# Nanobody edits at a mixed nonpolar and charged site on toxin CcdB

The site on toxin CcdB from Burkholderiales poses a problem of mixed chemistry. Aromatic, aliphatic and proline side chains lie among arginines, a lysine and an aspartate, so a binder must cover nonpolar surface while accommodating nearby charge. All effects on binding described here, like the structures behind them, come from computational prediction rather than experiment.

Target sequence: MAQFDVYTNPMADQRARIPYWLDLQSDHIAQLGSRVIIPLRTLSSMGPRIDGLQPLVTVGQQELCADVPSVASFPARLLKTPHSSIATQRHDLIAALDYLLSGF

Starting nanobody (VHH): EVQLQASGGGFVQPGGSLRLSCAASGSDFDDLDMGWFRQAPGKEREFVSAITADSSGTSYYADSVKGRFTISRDNSKNTVYLQMNSLRAEDTATYYCAPWFELFGRSGFLYWGQGTQVTVSS

Predicted complex (target, then binder):
Amino acid sequence: MAQFDVYTNPMADQRARIPYWLDLQSDHIAQLGSRVIIPLRTLSSMGPRIDGLQPLVTVGQQELCADVPSVASFPARLLKTPHSSIATQRHDLIAALDYLLSGF
Amino acid sequence: EVQLQASGGGFVQPGGSLRLSCAASGSDFDDLDMGWFRQAPGKEREFVSAITADSSGTSYYADSVKGRFTISRDNSKNTVYLQMNSLRAEDTATYYCAPWFELFGRSGFLYWGQGTQVTVSS
């Protein structure tokens, strides 16, 4: 597991609205028993996005909202094989986290 | 890899009892909320019961089973139980156990293994 790994949402009943979770935990902090995750939401299940705070990402051919304000902790041992990685899209995600935490 | 195994199902007459067990392997589940859901053919999954991991061990039940079913856990065996009494035909289903989480505004079950079949028929 690595920062920006994308997981198929293991909560099957949520998948229509939240197809994936995104791991935001730094690779330098791998010894914790938990990972920091956010939901990747379908655009059809959302109202207007907040610029800079909820960036768009692409997983495969699907455009999704990275709902950065909905951060959660999840047990690392319960995350299985990642579906993919969006590490190439990290800039908007890190910027959204910075915005959430500092207001800039 | 975490694996969950539900067992204890079978055939039982109406009014009878069964005790289901759910053993976890590959990791300890004593710090996780755990629960049971069931599914009959052609029907949607139905929440049955859940038990919290905290020291109170708070239990939750669907209205359809309240007073008849009792959930419990034995963390020394990494096992969750469902005691089913006063069984009815509508309790016929495959029963599954899983960790129960509240995330991103909703509660739900996460992972499950093979279920155990409960059939209530005379």

Numbering is sequential along each chain and follows no antibody scheme. In the starting model, the binder's CDR3 lies across the target's nonpolar residues, while CDR1 meets the helical R77 and L78 of the target. Each trial edits the best binder so far, called the parent.

## Trial 1: L32I, F109S, L110R

L32I, F109S and L110R together sharply reduce predicted binding. In the parent, L32 of CDR1 rests on target L78, F109 of CDR3 only grazes the target, and L110 covers target P10, M11, F74 and L78. The variant cannot be placed reliably. Putting arginine on that nonpolar patch is a plausible cause, though the edits are not separated.

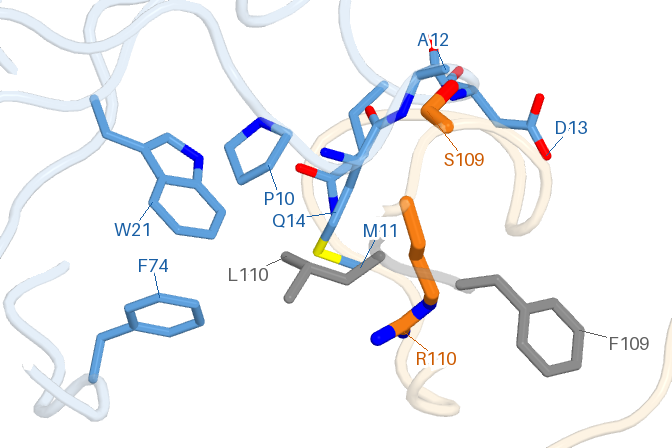
L110R and F109S overlaid on the parent's pose near target P10, M11 and F74, with old side chains gray, new ones orange and target residues blue. These views use one predicted model apiece and draw its polar contacts as dashes; some don't hold up in repeat predictions, and the text doesn't count them.

## Trial 2: S27T, E102K, R106S

With S27T, E102K and R106S, predicted affinity increases, and the variant becomes the parent. In CDR3, R106 sits close to the like charge of target R17, whereas serine hydrogen-bonds to target Q14. Relief of repulsion probably contributes. Position 102 has no stable contact as either residue. In CDR1, T27 gives up the serine's hydrogen bond to target R77, and L32 leaves target L78.

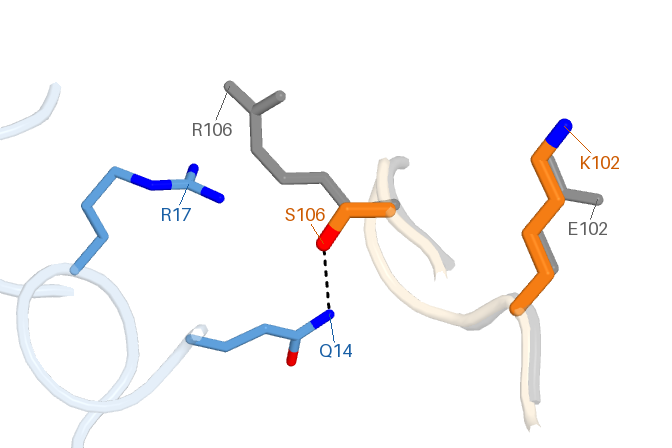
R106S and E102K with target Q14 and R17.

## Trial 3: F104I, Y111N

The pair F104I and Y111N underperforms badly in silico and yields no dependable pose. The parent's F104 lies against target W21, I37, I38, P39, S70 and A72, mostly strand residues. Its Y111 contacts target P10, L78 and K80 and hydrogen-bonds to the L78 backbone. Both replacements remove an aromatic ring from CDR3, and isoleucine may be too small to span the strand surface.

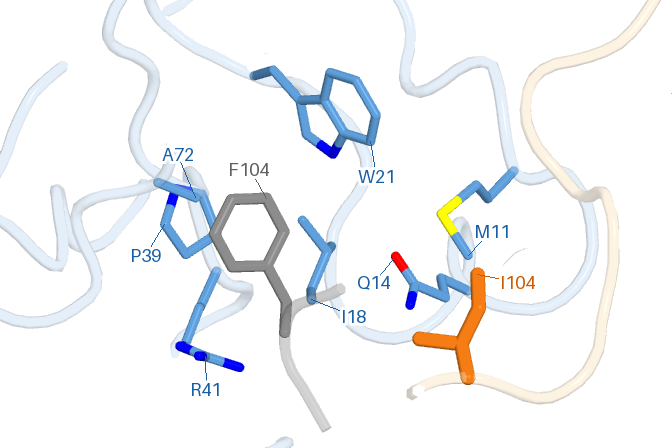
F104I overlaid on the parent's pose near target W21, P39 and A72.

## Trial 4: D33N, S107T, Y111D

D33N, S107T and Y111D are predicted to be helpful as a set, and all are carried forward. D111 trades the tyrosine's contacts for a salt bridge with target R15, packing on target A12 and a backbone-to-backbone hydrogen bond with target P10. The binder's framework W112 now meets target L78. Position 33 stays without a steady contact and 107 still only brushes target M11, so the new charge pair is the likeliest explanation.

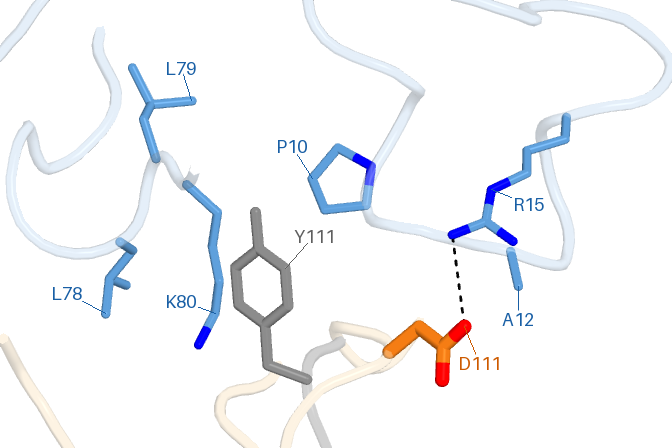
Y111D with target P10, A12, R15, L78 and K80.

## Trial 5: S106R, T107N, D111Y

The variant carrying S106R, T107N and D111Y ranks far worse. R106 again approaches target R17, and Y111 returns to target P10, L78 and K80 at the expense of the R15 salt bridge. N107 remains marginal. The binder's L110 gains target M11, but framework V2 and W112 lose target R77 and L78, respectively. The result fits a preference for less positive charge beside the target's arginines.

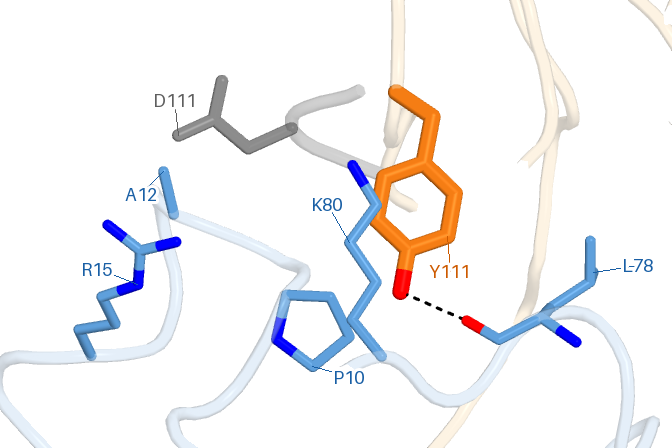
D111Y with target P10, A12, R15, L78 and K80.

## Trial 6: F101T, F104I, D111T

Predicted affinity decreases steeply with F101T, F104I and D111T, and no pose is reliable. The parent's F101, in CDR3, packs against target F74, P75 and L78. These edits shrink both that ring and F104 to short, branched side chains and remove the acid paired with target R15. Any of these losses could matter.

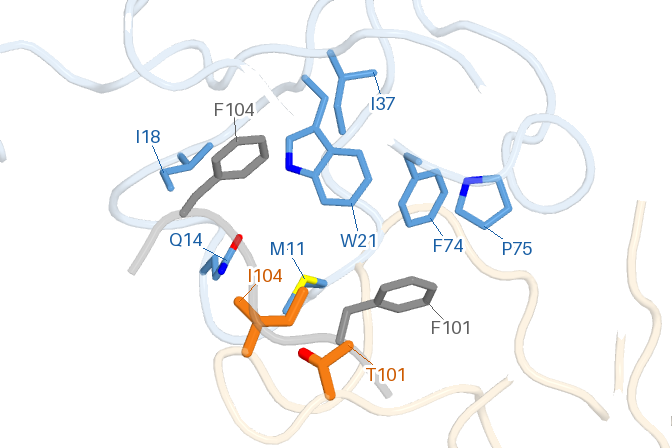
F104I and F101T overlaid on the parent's pose near target W21, I37, F74 and P75.

## Trial 7: L103E, F104G

L103E with F104G is predicted to be very harmful, leaving the binder's position uncertain. In the parent, L103 nestles against target M11, W21 and F74 while its backbone hydrogen-bonds to target Q14. Glutamate would bring charge into this greasy patch, and glycine would leave the neighboring strand surface uncovered.

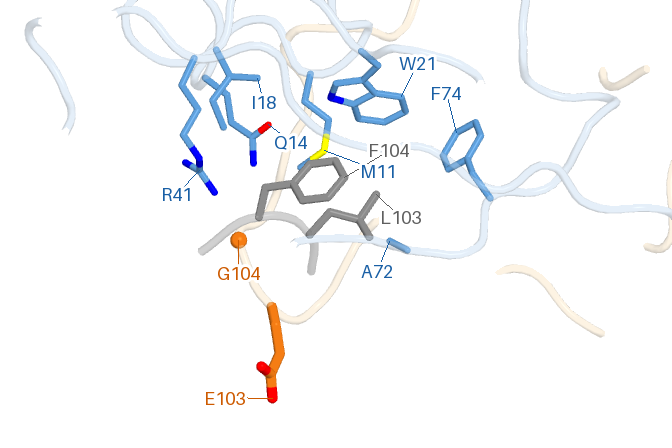
F104G and L103E overlaid on the parent's pose near target M11, W21, A72 and F74.

## Trial 8: D31I, L103F, S106W

Combining D31I, L103F and S106W greatly reduces predicted binding, and no trustworthy complex emerges. Isoleucine cannot keep the salt bridge from CDR1 D31 to target R77. The larger rings may crowd the space at 103 and displace the hydrogen bond from 106 to target Q14. Added hydrophobic bulk does not appear to be sufficient in itself.

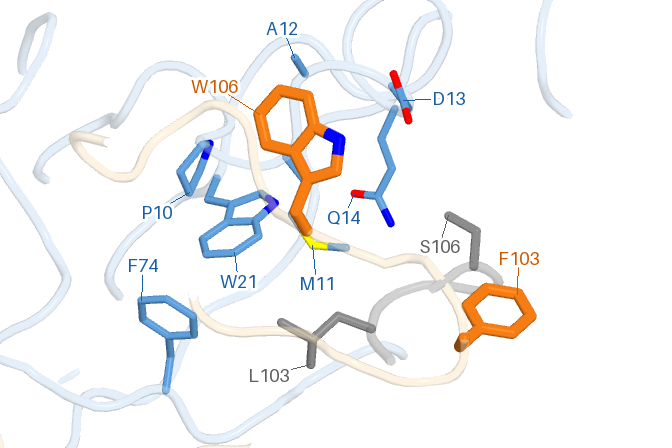
L103F and S106W overlaid on the parent's pose near target M11, Q14, W21 and F74.

## Trial 9: T27I, D28E, L110M

T27I, D28E and L110M leave predicted binding essentially unchanged, so the parent stays. M110 covers target P10, F74 and L78 as leucine does, suggesting that a flexible nonpolar chain is tolerated. Position 27 shifts from target R77 to L78, and E28 loses the backbone hydrogen bond to R77. The binder's D31 salt bridge and the contact of D111 with target A12 also disappear without evident net cost.

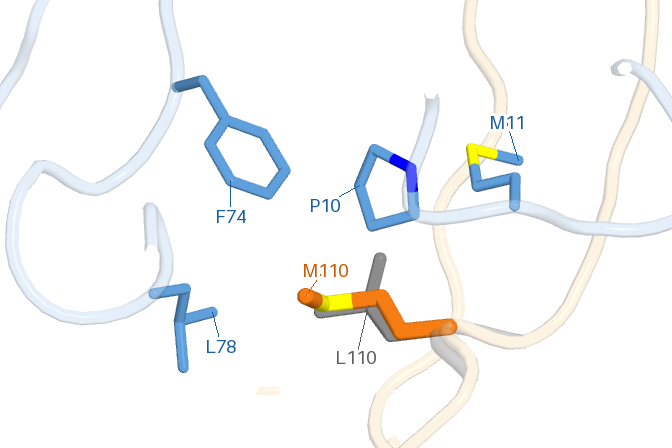
L110M with target P10, M11, F74 and L78.

## Trial 10: D28K, F104Y, L110F

The set D28K, F104Y and L110F ranks much worse. Y104 keeps the phenylalanine's contacts, adds target I18 and hydrogen-bonds to the backbone of target I37, which does not explain the drop. K28, however, loses the backbone hydrogen bond to target R77 and brings like charge toward it. F110 exchanges target L78 for M11, and the binder's L103 and V2 lose target F74 and R77, respectively. Charge or disturbed packing could be responsible.

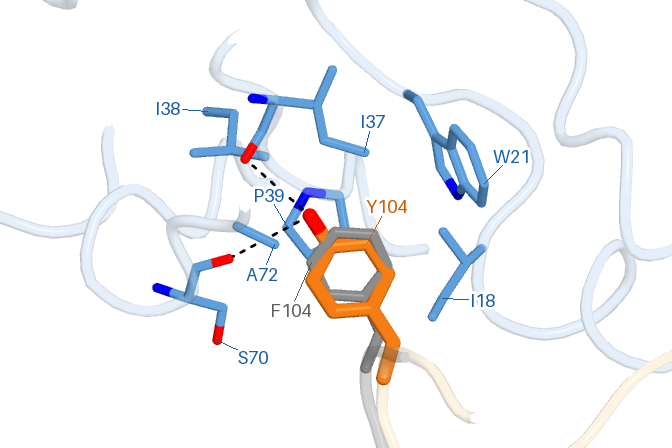
F104Y with target I18, W21, I37, P39 and A72.

## Trial 11: L103Q, F109Y

L103Q and F109Y cause a large decrease in predicted affinity. Q103 keeps target Q14 and W21 and adds a hydrogen bond to the backbone of target S73, but it no longer packs on target M11 or F74. Y109 stays peripheral, and the binder's D28 loses its bond to target R77. The new polar contact seems a poor substitute for leucine's nonpolar fit.

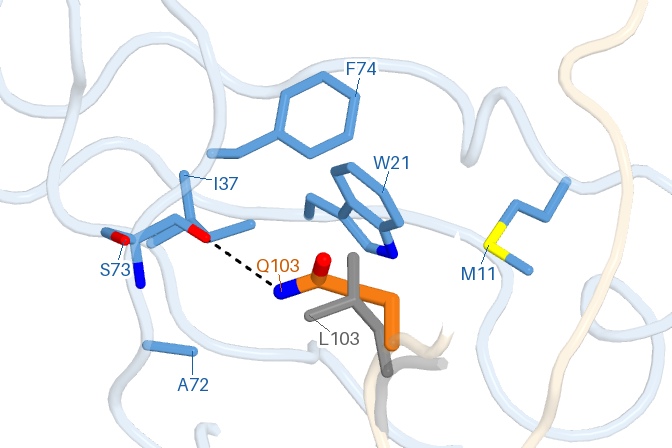
L103Q with target M11, W21, S73 and F74.

## Trial 12: F101K, G108A, D111I

Together, F101K, G108A and D111I are predicted to be strongly harmful, and the pose becomes unreliable. Lysine replaces the ring lying on target F74, P75 and L78, while isoleucine cannot pair with target R15. G108 only skims target M11 in the parent, so the other edits are the more obvious suspects.

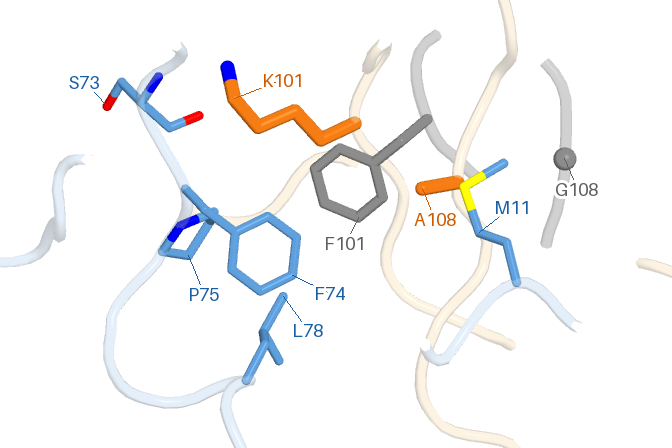
F101K and G108A with target M11, F74, P75 and L78.

## Trial 13: T27I, T107W

The T27I and T107W variant outperforms the parent in silico and replaces it. I27 packs on target L78 instead of R77, a reasonable match of aliphatic side chains. The backbone hydrogen bond to target R77 passes from the binder's D28 to G26, and the D31 salt bridge is lost. W107 still only brushes target M11. Since T27I also appears in the neutral trial 9, the contacts leave the source of the gain unclear.

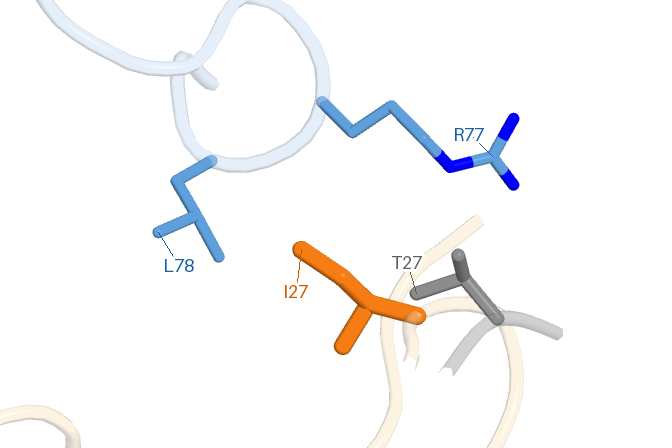
T27I with target R77 and L78.

## Trial 14: I27E, G108S, D111G

After I27E, G108S and D111G, predicted binding is greatly reduced. E27 leaves target L78 and scarcely reaches R77, while G111 loses the salt bridge to target R15 and the backbone bond to P10. S108 gains packing on target M11 and a hydrogen bond to D13, and the binder's E1 pairs with target K80. These additions apparently fail to offset the losses.

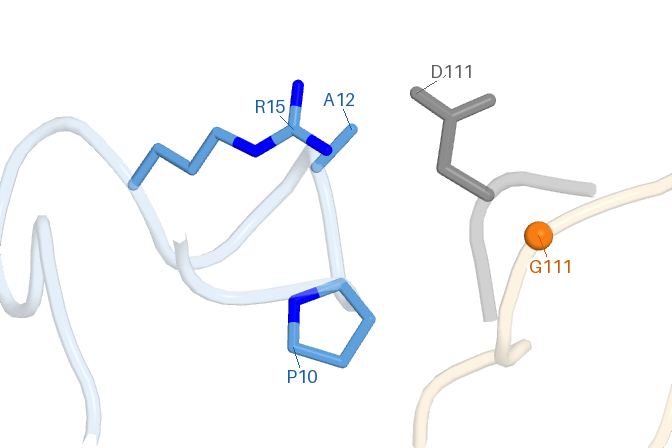
D111G with target P10, A12 and R15.

## Trial 15: S106R, W107N, D111Y

S106R, W107N and D111Y underperform the parent by a wide margin in silico. R106 swaps the hydrogen bond to target Q14 for proximity to R17, and Y111 loses the R15 salt bridge, only grazing target P10 and A12. N107 stays marginal. The binder's framework R45 gains a salt bridge to target D13, but the outcome echoes trial 5.

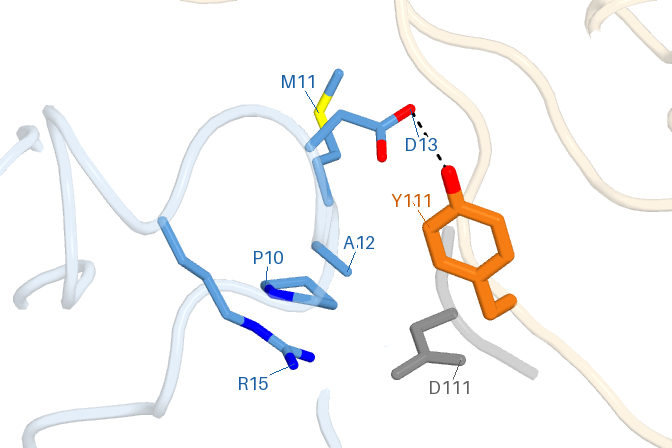
D111Y with target P10, A12 and R15.

## Trial 16: F101L, F104R, D111M

The design with F101L, F104R and D111M ranks far worse and has no credible pose. Leucine offers less surface to target M11, F74, P75 and L78, arginine puts charge on the largely nonpolar strand patch, and methionine removes the partner of target R15. Their individual shares are unknown.

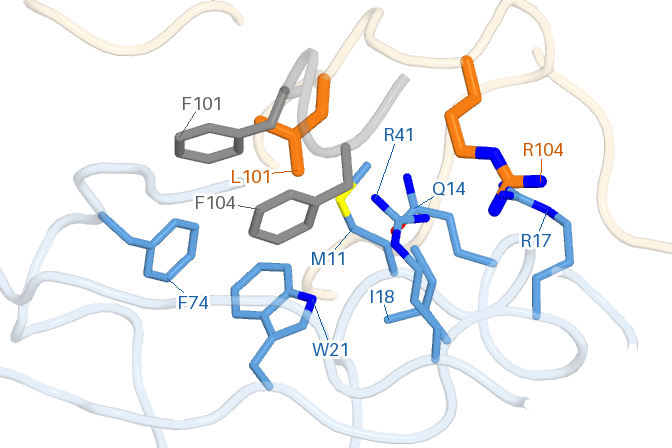
F104R and F101L overlaid on the parent's pose near target M11, I18, W21 and F74.

## The resulting design

The best design comes from trial 13. It differs from the start by S27I, D33N, E102K, R106S, S107W and Y111D, ranks far better in silico and has a confidently predicted interface.

Final nanobody: EVQLQASGGGFVQPGGSLRLSCAASGIDFDDLNMGWFRQAPGKEREFVSAITADSSGTSYYADSVKGRFTISRDNSKNTVYLQMNSLRAEDTATYYCAPWFKLFGSWGFLDWGQGTQVTVSS

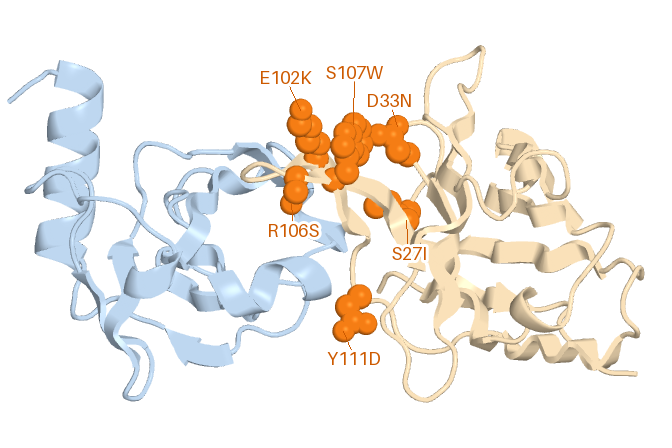
The whole final complex, with the target pale blue, the binder pale orange and side chains that differ from the start as orange spheres.

## What the target wants from a binder

The predictions favor a nonpolar CDR3 core: phenylalanine at 101 against target M11, F74, P75 and L78, leucine at 103 against target M11, W21 and F74, and phenylalanine at 104 across the strands around target W21 and I37. At 110, leucine or methionine suits target P10, F74 and L78.

Around this core, they favor aspartate at 111 to pair with target R15 and a small polar serine at 106 to meet target Q14. The binder's V2, I27 and W112 cover target L78, and its G26 backbone engages target R77, while the D31 salt bridge appears dispensable.

The predictions disfavor shrinking the core residues or making them polar or charged, placing arginine beside target R17, and removing the acid at 111. Extra hydrogen bonds do not rescue variants that lose core packing or the R15 salt bridge. Because every trial combines edits, these preferences for individual positions remain inferences.